Substitutions in a minibinder directed at an ArsR family regulator

The site on this ArsR family transcriptional regulator from Chitinophagaceae poses a mixed chemical problem: its helices present leucine, isoleucine and methionine next to charged side chains, so a binder must cover nonpolar surface while leaving those charges paired or solvated. All structures and binding outcomes described here come from computation, not measurement.

Target sequence: MLNKPSVPTEGNNAPLLQGEELQLRKAHYLLKALDHRLRIDMILFIHDKGSCTVTDIFISFRLVQAVASQHLAILRRANLVHTERQGKNIYYSLNYPRLNQMLHLIGGLS

Starting binder sequence: PSATSRLRALLDFSRKNPPIAIALVADQLRRQGDNGEDEAAAADDDDAYVEAARRITPEQMPGPRAQLRRYVRRQLGLDQ

Structure prediction before any mutation:
């Protein structure tokens, strides 16, 4: 006998739920990416420098390189920083449009 | 108030009201033409917040937006 009974039943309409759910997941990830004191401090450091490498960051923050890289990857996946390769180095700079989106949400409170 | 203090107030609101904050940020991203450059994590281990946020419709957004506004203004000492 057999049969797995199926189960399924999630009758979500794919096009609407896919687009809306994707935006909700991006928002959740963006909030989680910002919700870490060290990552906020890295954003401020990059802002002060204009652009910098992972070496600049792990030396200034006294981190193991892998830890700094992990936090920078989180910021990049949230589209909070951009990268540009120049030679063997990767330079990080802030994505000001995305940061301003967050600040406009807060600043539109006046 | 500084950008840092405003951002921290938003994050504090988000910790206390996760579905509301998610819905507000998602609405902001949609309104400003978010492109697909994000590599949003496929593995979101807290789907309950996302599901609850999905239930806040665009027509309902003024309520949550006012809630965030009052919270942040109070936290920053801007209410008179």
């Amino acid at each position: 006998m057999l049969n797995k009974p199926s189960v399924p039943t999630e009758g979500n309409n794919a096009p609407l739920l896919q687009g809306e759910e994707l935006q909700l997941r991006k928002a959740h990830y963006l909030l989680k990416a910002l919700d870490h004191r060290l990552r906020i401090d890295m954003i401020l450091f990059i802002h002060d420098k204009g652009s910098c490498t992972v070496t600049d960051i792990f030396i200034s923050f006294r981190l193991v390189q892998a830890v700094a890289s992990q936090h920078l990857a989180i910021l990049r996946r949230a589209n909070l920083v951009h990268t540009e390769r120049q030679g063997k180095n990767i330079y990080y700079s802030l994505n000001y449009p995305r940061l301003n989106q967050m600040l406009h949400l807060i600043g539109g409170l006046s | 108030p500084s950008a840092t203090s405003r951002l921290r107030a938003l994050l504090d609101f988000s910790r206390k009201n996760p579905p509301i904050a998610i819905a507000l940020v998602a609405d902001q991203l949609r309104r400003q033409g978010d492109n697909g450059e994000d590599e949003a994590a496929a593995a979101d281990d807290d789907d309950a917040y996302v599901e609850a946020a999905r239930r806040i419709t665009p027509e309902q957004m003024p309520g949550p937006r006012a809630q965030l506004r009052r919270y942040v203004r109070r936290q920053l000492g801007l209410d008179q």

The binder has 80 residues and four helices. Each variant is made from, and compared with, the best design so far, called the template. Target residues are labelled as such, and all others belong to the binder.

L7M with A21L is predicted to weaken binding greatly. In the template, L7 on helix 1 rests against target L34 and I40, while A21 on helix 2 grazes target L31. The variant cannot be placed reliably on the target, so its contacts are unknown. Both substitutions are nonpolar, which suggests a problem of shape or crowding, but neither can be blamed separately.

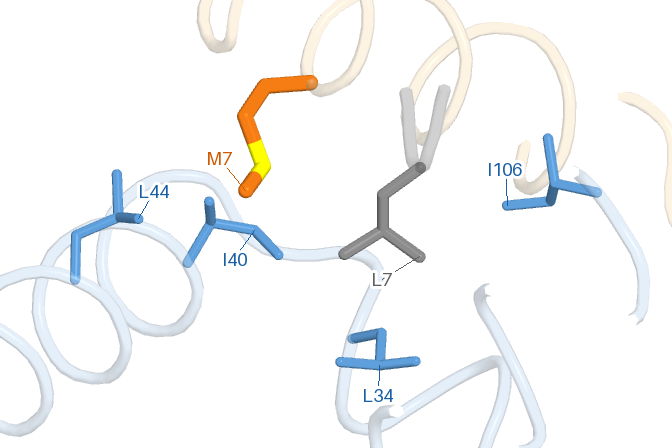
L7M laid onto the template's pose near target L34, I40, L44 and I106, with the old side chain gray, the new one orange and target residues blue. These views use one predicted model apiece and draw its polar contacts as dashes; the text follows the consensus of the predictions, so the two can differ.

R15K leaves predicted affinity about the same. Arginine and lysine at this helix 1 position both lie against target D35 and form a salt bridge with it, so either positive side chain appears to serve. The template keeps R15.

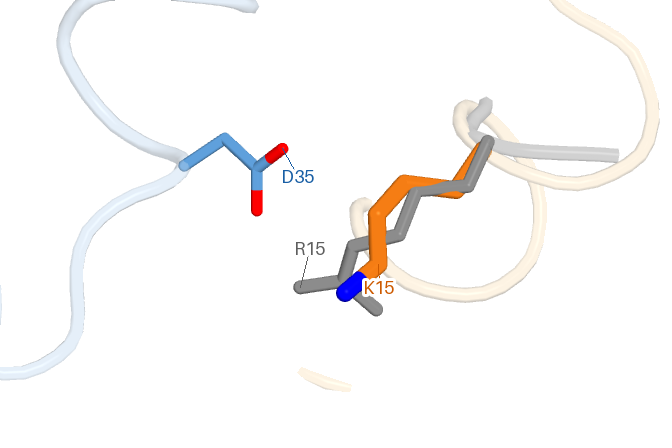
R15K beside target D35.

The variant combining R30I and D46E performs on a par with the template in silico. On helix 2, I30 settles against target Q23, which R30 only brushed. In the loop between helices 2 and 3, E46 retains the charge of D46 and its contact with target H28. The added packing brings no evident benefit, and neither substitution is kept.

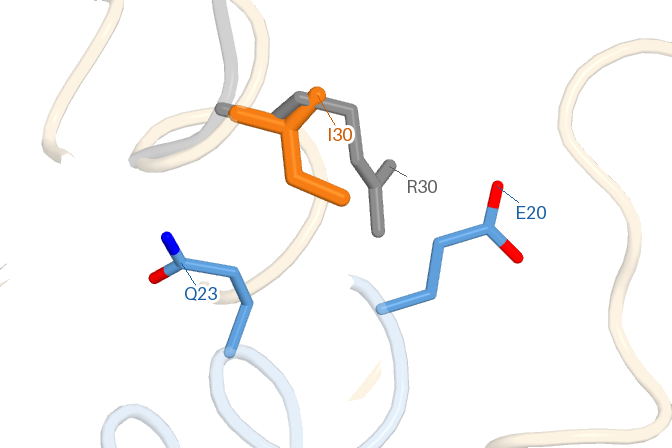
R30I with target E20 and Q23.

With Q32Y and D34N, predicted binding is essentially unchanged. Y32 on helix 2 leans on target Q101, as glutamine did. The neutral N34 in the loop gives up the salt bridge from D34 to target R98 and only skims target Q23. That bridge may be dispensable, although the tyrosine could be compensating for it. The template stays as it is.

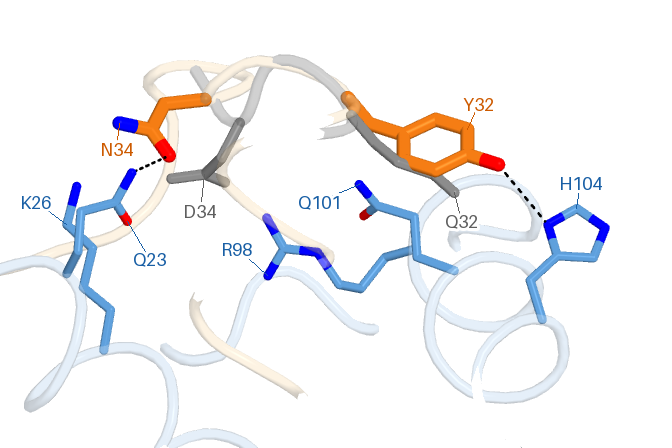
D34N and Q32Y with target Q23, K26, R98, Q101 and H104.

Predicted affinity is far lower with R69I and R73V, both on helix 4. R69 donates a hydrogen bond to the backbone of target L109 and lies along target L109 and S110, which R73 just reaches. Neither replacement holds a steady contact, and L68 loses target L105. Short, branched hydrocarbons probably lack the reach and hydrogen bonding needed to engage the target's C-terminal end, though the two effects are not separated.

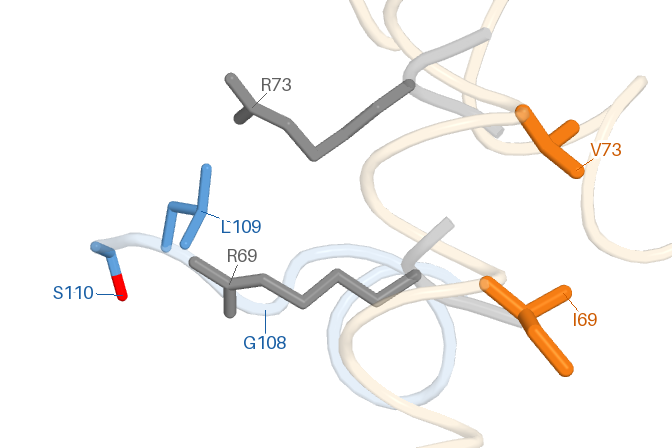
R69I and R73V near target G108, L109 and S110.

T4V together with R6Y is predicted to strengthen binding. On helix 1, V4 packs against target L44, which threonine scarcely met. Y6 keeps the contact R6 had with target I106 and adds target S110. Exchanging a hydroxyl for a methyl suits a neighbouring leucine, and an aromatic ring may cover an isoleucine better than a flexible, charged chain does. The credit belongs to the pair, and both enter the template.

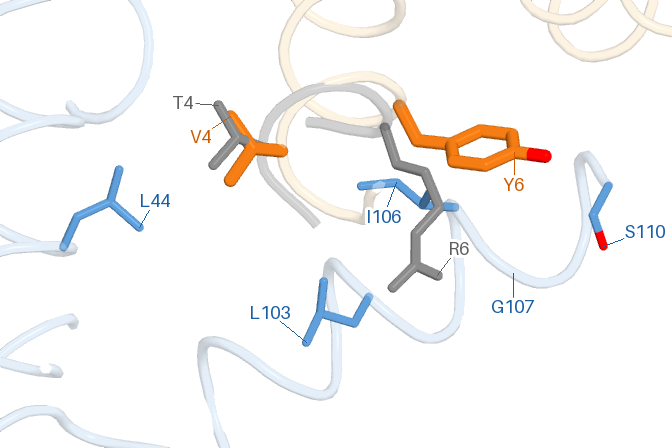
R6Y and T4V with target L44, L103, I106, G107 and S110.

On this new template, D34Q is predicted to boost binding. The salt bridge to target R98 disappears, and Q34 has no stable target partner. Elsewhere, L29 trades target A27 and R98 for target M102, while A41 gains packing with target Y29 and R77. The benefit may come indirectly from a resettled loop, since the glutamine's own contacts do not explain it. Charge removal alone is a doubtful explanation, because the earlier variant containing D34N made no gain. D34Q is carried forward.

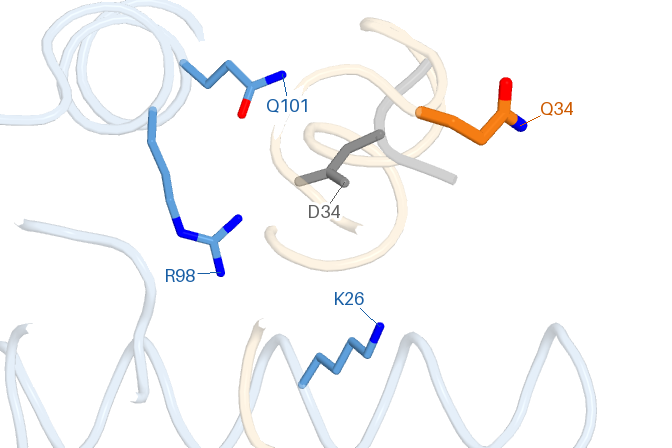
D34Q with target K26, R98 and Q101.

A41L underperforms the updated template in silico. A41 sits against target Y29 and R77, and its backbone hydrogen bonds to that of target R77. Leucine instead contacts target R25, K26 and Y29, without that bond, and nearby A43 loses its backbone hydrogen bonds to target R25. The larger side chain appears to displace the loop, at a cost its own packing does not repay.

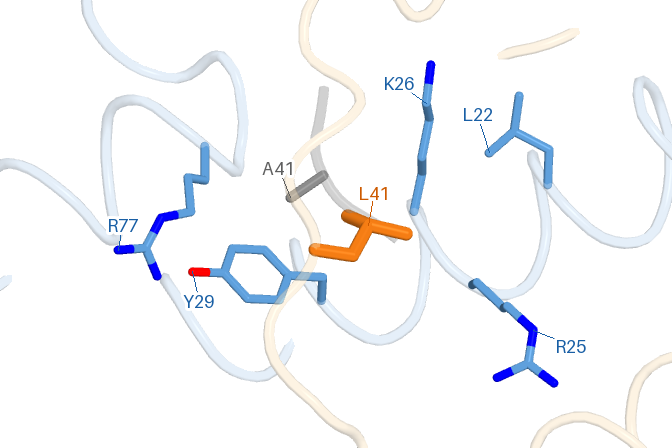
A41L among target L22, R25, K26, Y29 and R77.

At the same position, A41D is predicted to diminish binding sharply. Aspartate makes only glancing contact with target Y29 and R77, forming no salt bridge with the arginine, and A43 again loses its hydrogen bonds to target R25. Taken with the leucine result, this suggests that the loop needs a small, uncharged residue here to bring its backbone close. Alanine stays.

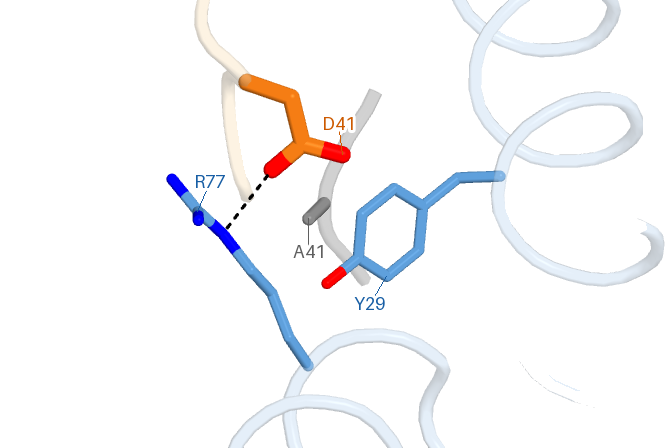
A41D near target Y29 and R77, with the old binder laid onto the new pose.

Pairing A3G with R54F gives much lower predicted affinity. G3 on helix 1 loses most of the alanine's contact with target L103, and L10 shifts from target L31 and I106 to target L105. On helix 3, F54 still meets target L24 and adds target E20. Glycine removes a packing methyl and tends to loosen helices, while phenylalanine puts a nonpolar ring beside a carboxylate. Either could contribute to the loss.

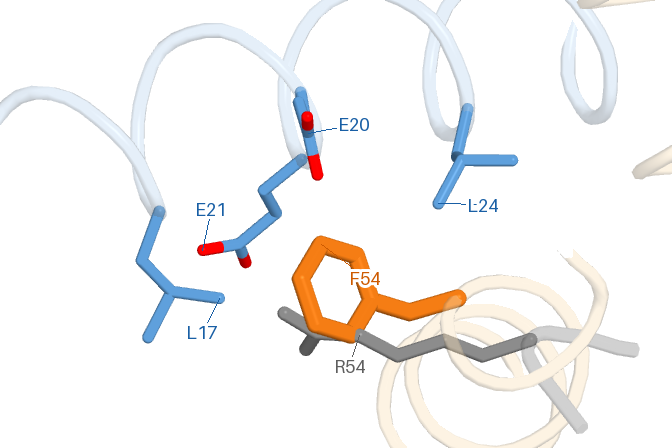
R54F with target L17, E20, E21 and L24.

Q28P underperforms in silico by a wide margin. Q28 on helix 2 spans target Q101 and L105, whereas proline retains only the latter. The binder shifts, separating A3 from target L103, L29 from target M102 and A41 from target Y29. Proline lacks the amide hydrogen that a helix uses for hydrogen bonding, so a distorted helix 2 is a plausible source of these scattered losses.

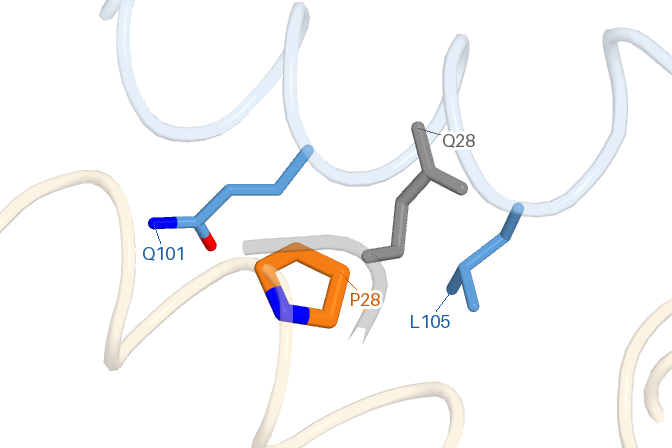
Q28P near target Q101 and L105, with the old binder laid onto the new pose.

V25N and R69M together are predicted to weaken binding severely. V25 on helix 2 nestles among target A27, L31 and M102. In the current template, R69 hydrogen bonds to the backbone of target H104 and L105 and touches target I106. No dependable pose emerges for the variant. Asparagine would bring a polar amide into a nonpolar pocket, and methionine cannot donate arginine's hydrogen bonds, so either may be responsible.

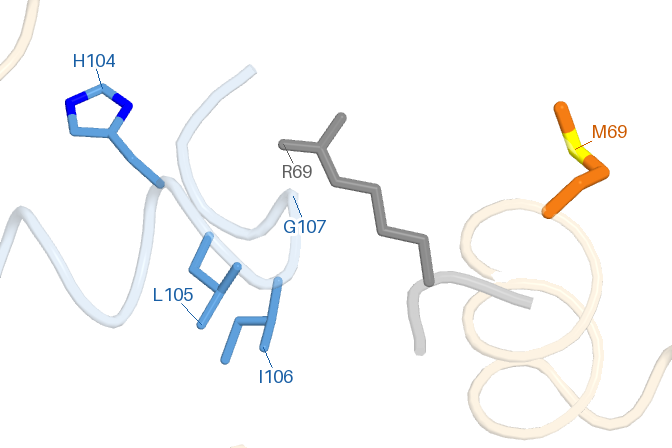
R69M laid onto the template's pose near target H104, L105, I106 and G107.

R54G has little effect on predicted affinity. Glycine largely surrenders the arginine's packing against target L24. Helix 1 meanwhile loses some contacts, including A3 with target L103, and gains others, including a salt bridge from R8 to target D41. The arginine at 54 thus seems dispensable, which points to G3 or the added ring of F54 as the earlier problem. R54 is retained.

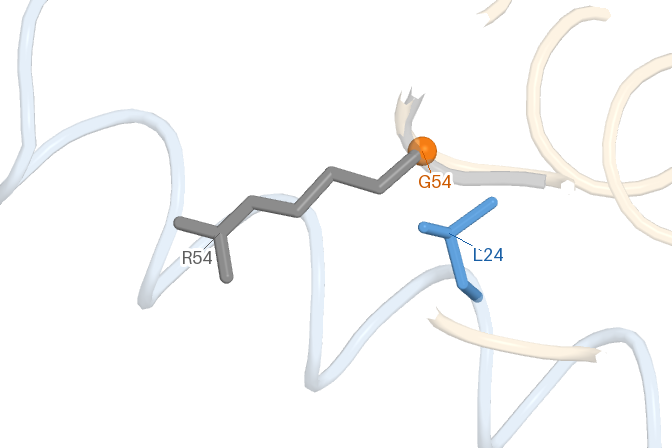
R54G beside target L24, with the old binder laid onto the new pose.

For L29Q with E37D, predicted affinity is far lower. L29 on helix 2 fits against target Q101 and M102, but glutamine only brushes target Q23, A27, L30 and R98. In the loop, either acid at position 37 hardly reaches target K26. Lost nonpolar packing at position 29 is the likelier cause, although it is not tested alone.

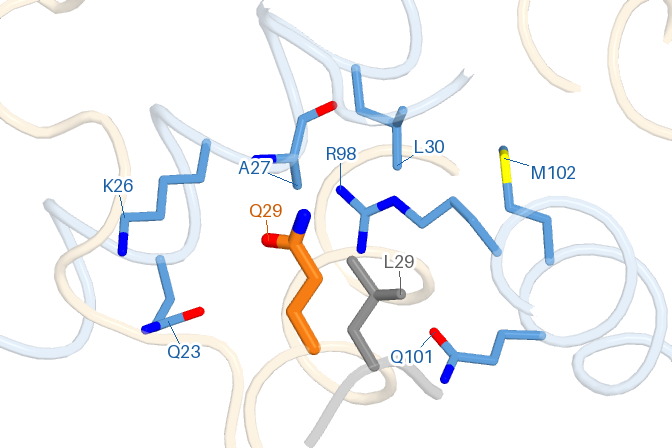
L29Q with target Q23, K26, A27, L30, R98, Q101 and M102.

Introducing S14F and L68F is predicted to diminish binding greatly. S14 on helix 1 has only marginal contact with target L31, whereas F14 meets target H28, L31, K32 and D35. On helix 4, F68 keeps the leucine's partners, target L105 and I106, but L10 loses target I106 and L24 loses target L105. One or both rings may crowd out existing packing, so a side chain that touches more need not help.

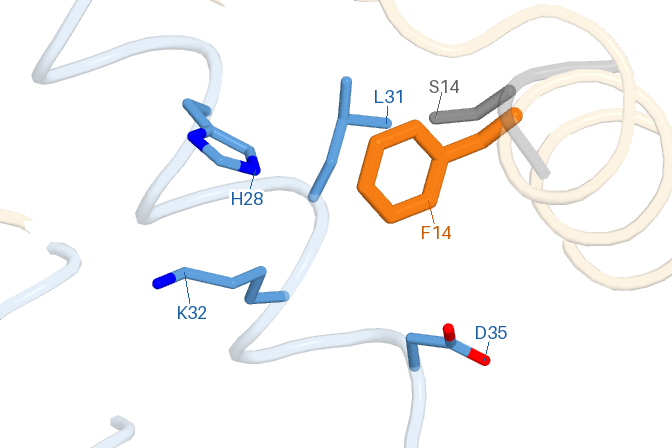
S14F with target H28, L31, K32 and D35.

The variant carrying A40I and R65G strongly underperforms in silico. A40 in the loop lightly borders target K26, R77, A78, N79 and R98, while isoleucine presses on target K26 and A78. G65 loses the arginine's faint contact with target L105, and L29 parts from target Q101 and M102. Added bulk may move the loop, or glycine may destabilize helix 4; the pair does not distinguish these possibilities.

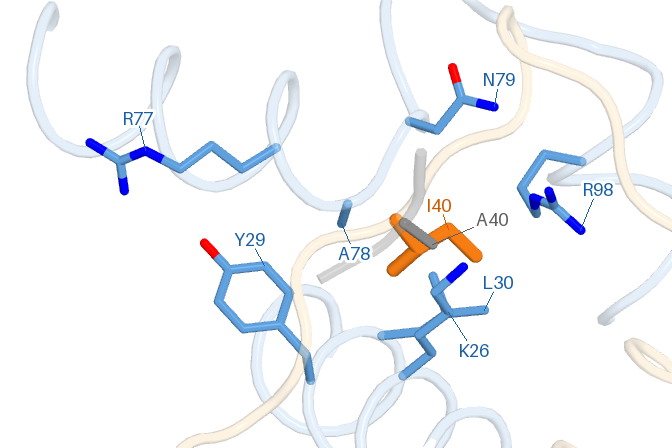
A40I with target K26, Y29, L30, R77, A78, N79 and R98.

Predicted binding holds roughly level with L29F and E37L. F29 preserves the contacts with target Q101 and M102 and extends to target L30 and R98. L37 lies against target K26 and A27, and its backbone hydrogen bonds to the lysine, which E37 only grazed. L10, however, loses target L31. Position 29 appears to tolerate a larger nonpolar residue in this pairing, but neither substitution is adopted.

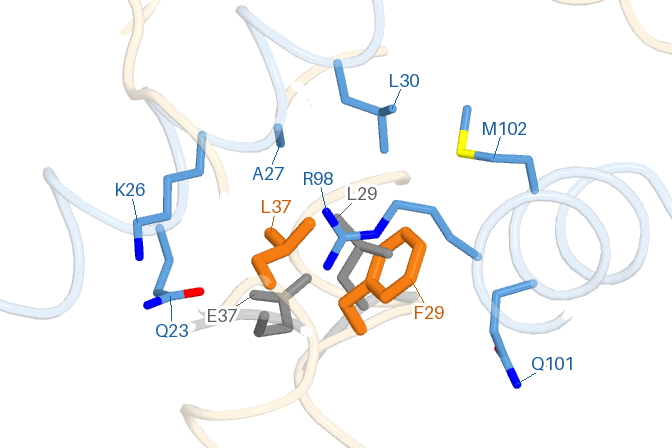
L29F and E37L with target Q23, K26, A27, L30, R98, Q101 and M102.

The best design overall carries T4V, R6Y and D34Q. Its predicted affinity is far higher than that of the starting binder, and its interface is modelled with confidence.

Final binder sequence: PSAVSYLRALLDFSRKNPPIAIALVADQLRRQGQNGEDEAAAADDDDAYVEAARRITPEQMPGPRAQLRRYVRRQLGLDQ

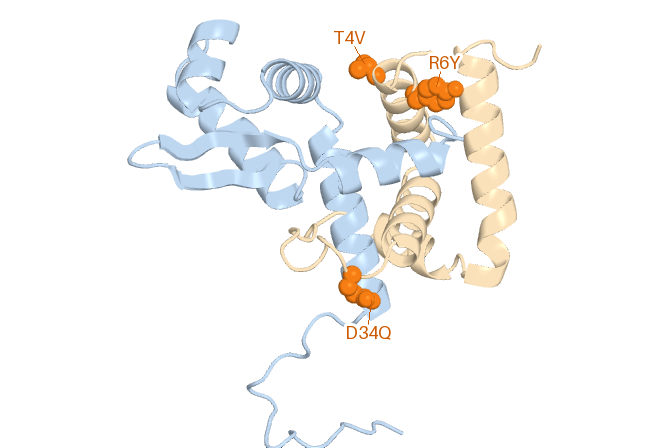
The whole final complex, with the target pale blue, the binder pale orange and the side chains that differ from the start as orange spheres.

The predictions favor a binder that covers this target's nonpolar surface with closely fitting side chains. On helix 1, that means A3 and L7 against target L103, V4 against target L44, Y6 and L10 against target I106, and L11 against target L34. On helix 2, they favor nonpolar residues at 25 and 29 around target M102, and on helix 4, L68 beside target L105 and I106.

Around this core, the favored design has arginine at 69 to bond with the target's backbone, a positive residue at 15 for target D35, and acids at 45 to 47 facing target K32 and R25. Glutamine is preferred to aspartate at 34, and alanine is preferred at 41, where the loop's backbone bonds to the target. The clearest things to avoid are bulk or negative charge at 41 and proline at 28. Paired substitutions also argue, less directly, against polar residues at 25 and 29, glycine at 3 and 65, and larger side chains at 14, 21, 40 and 68.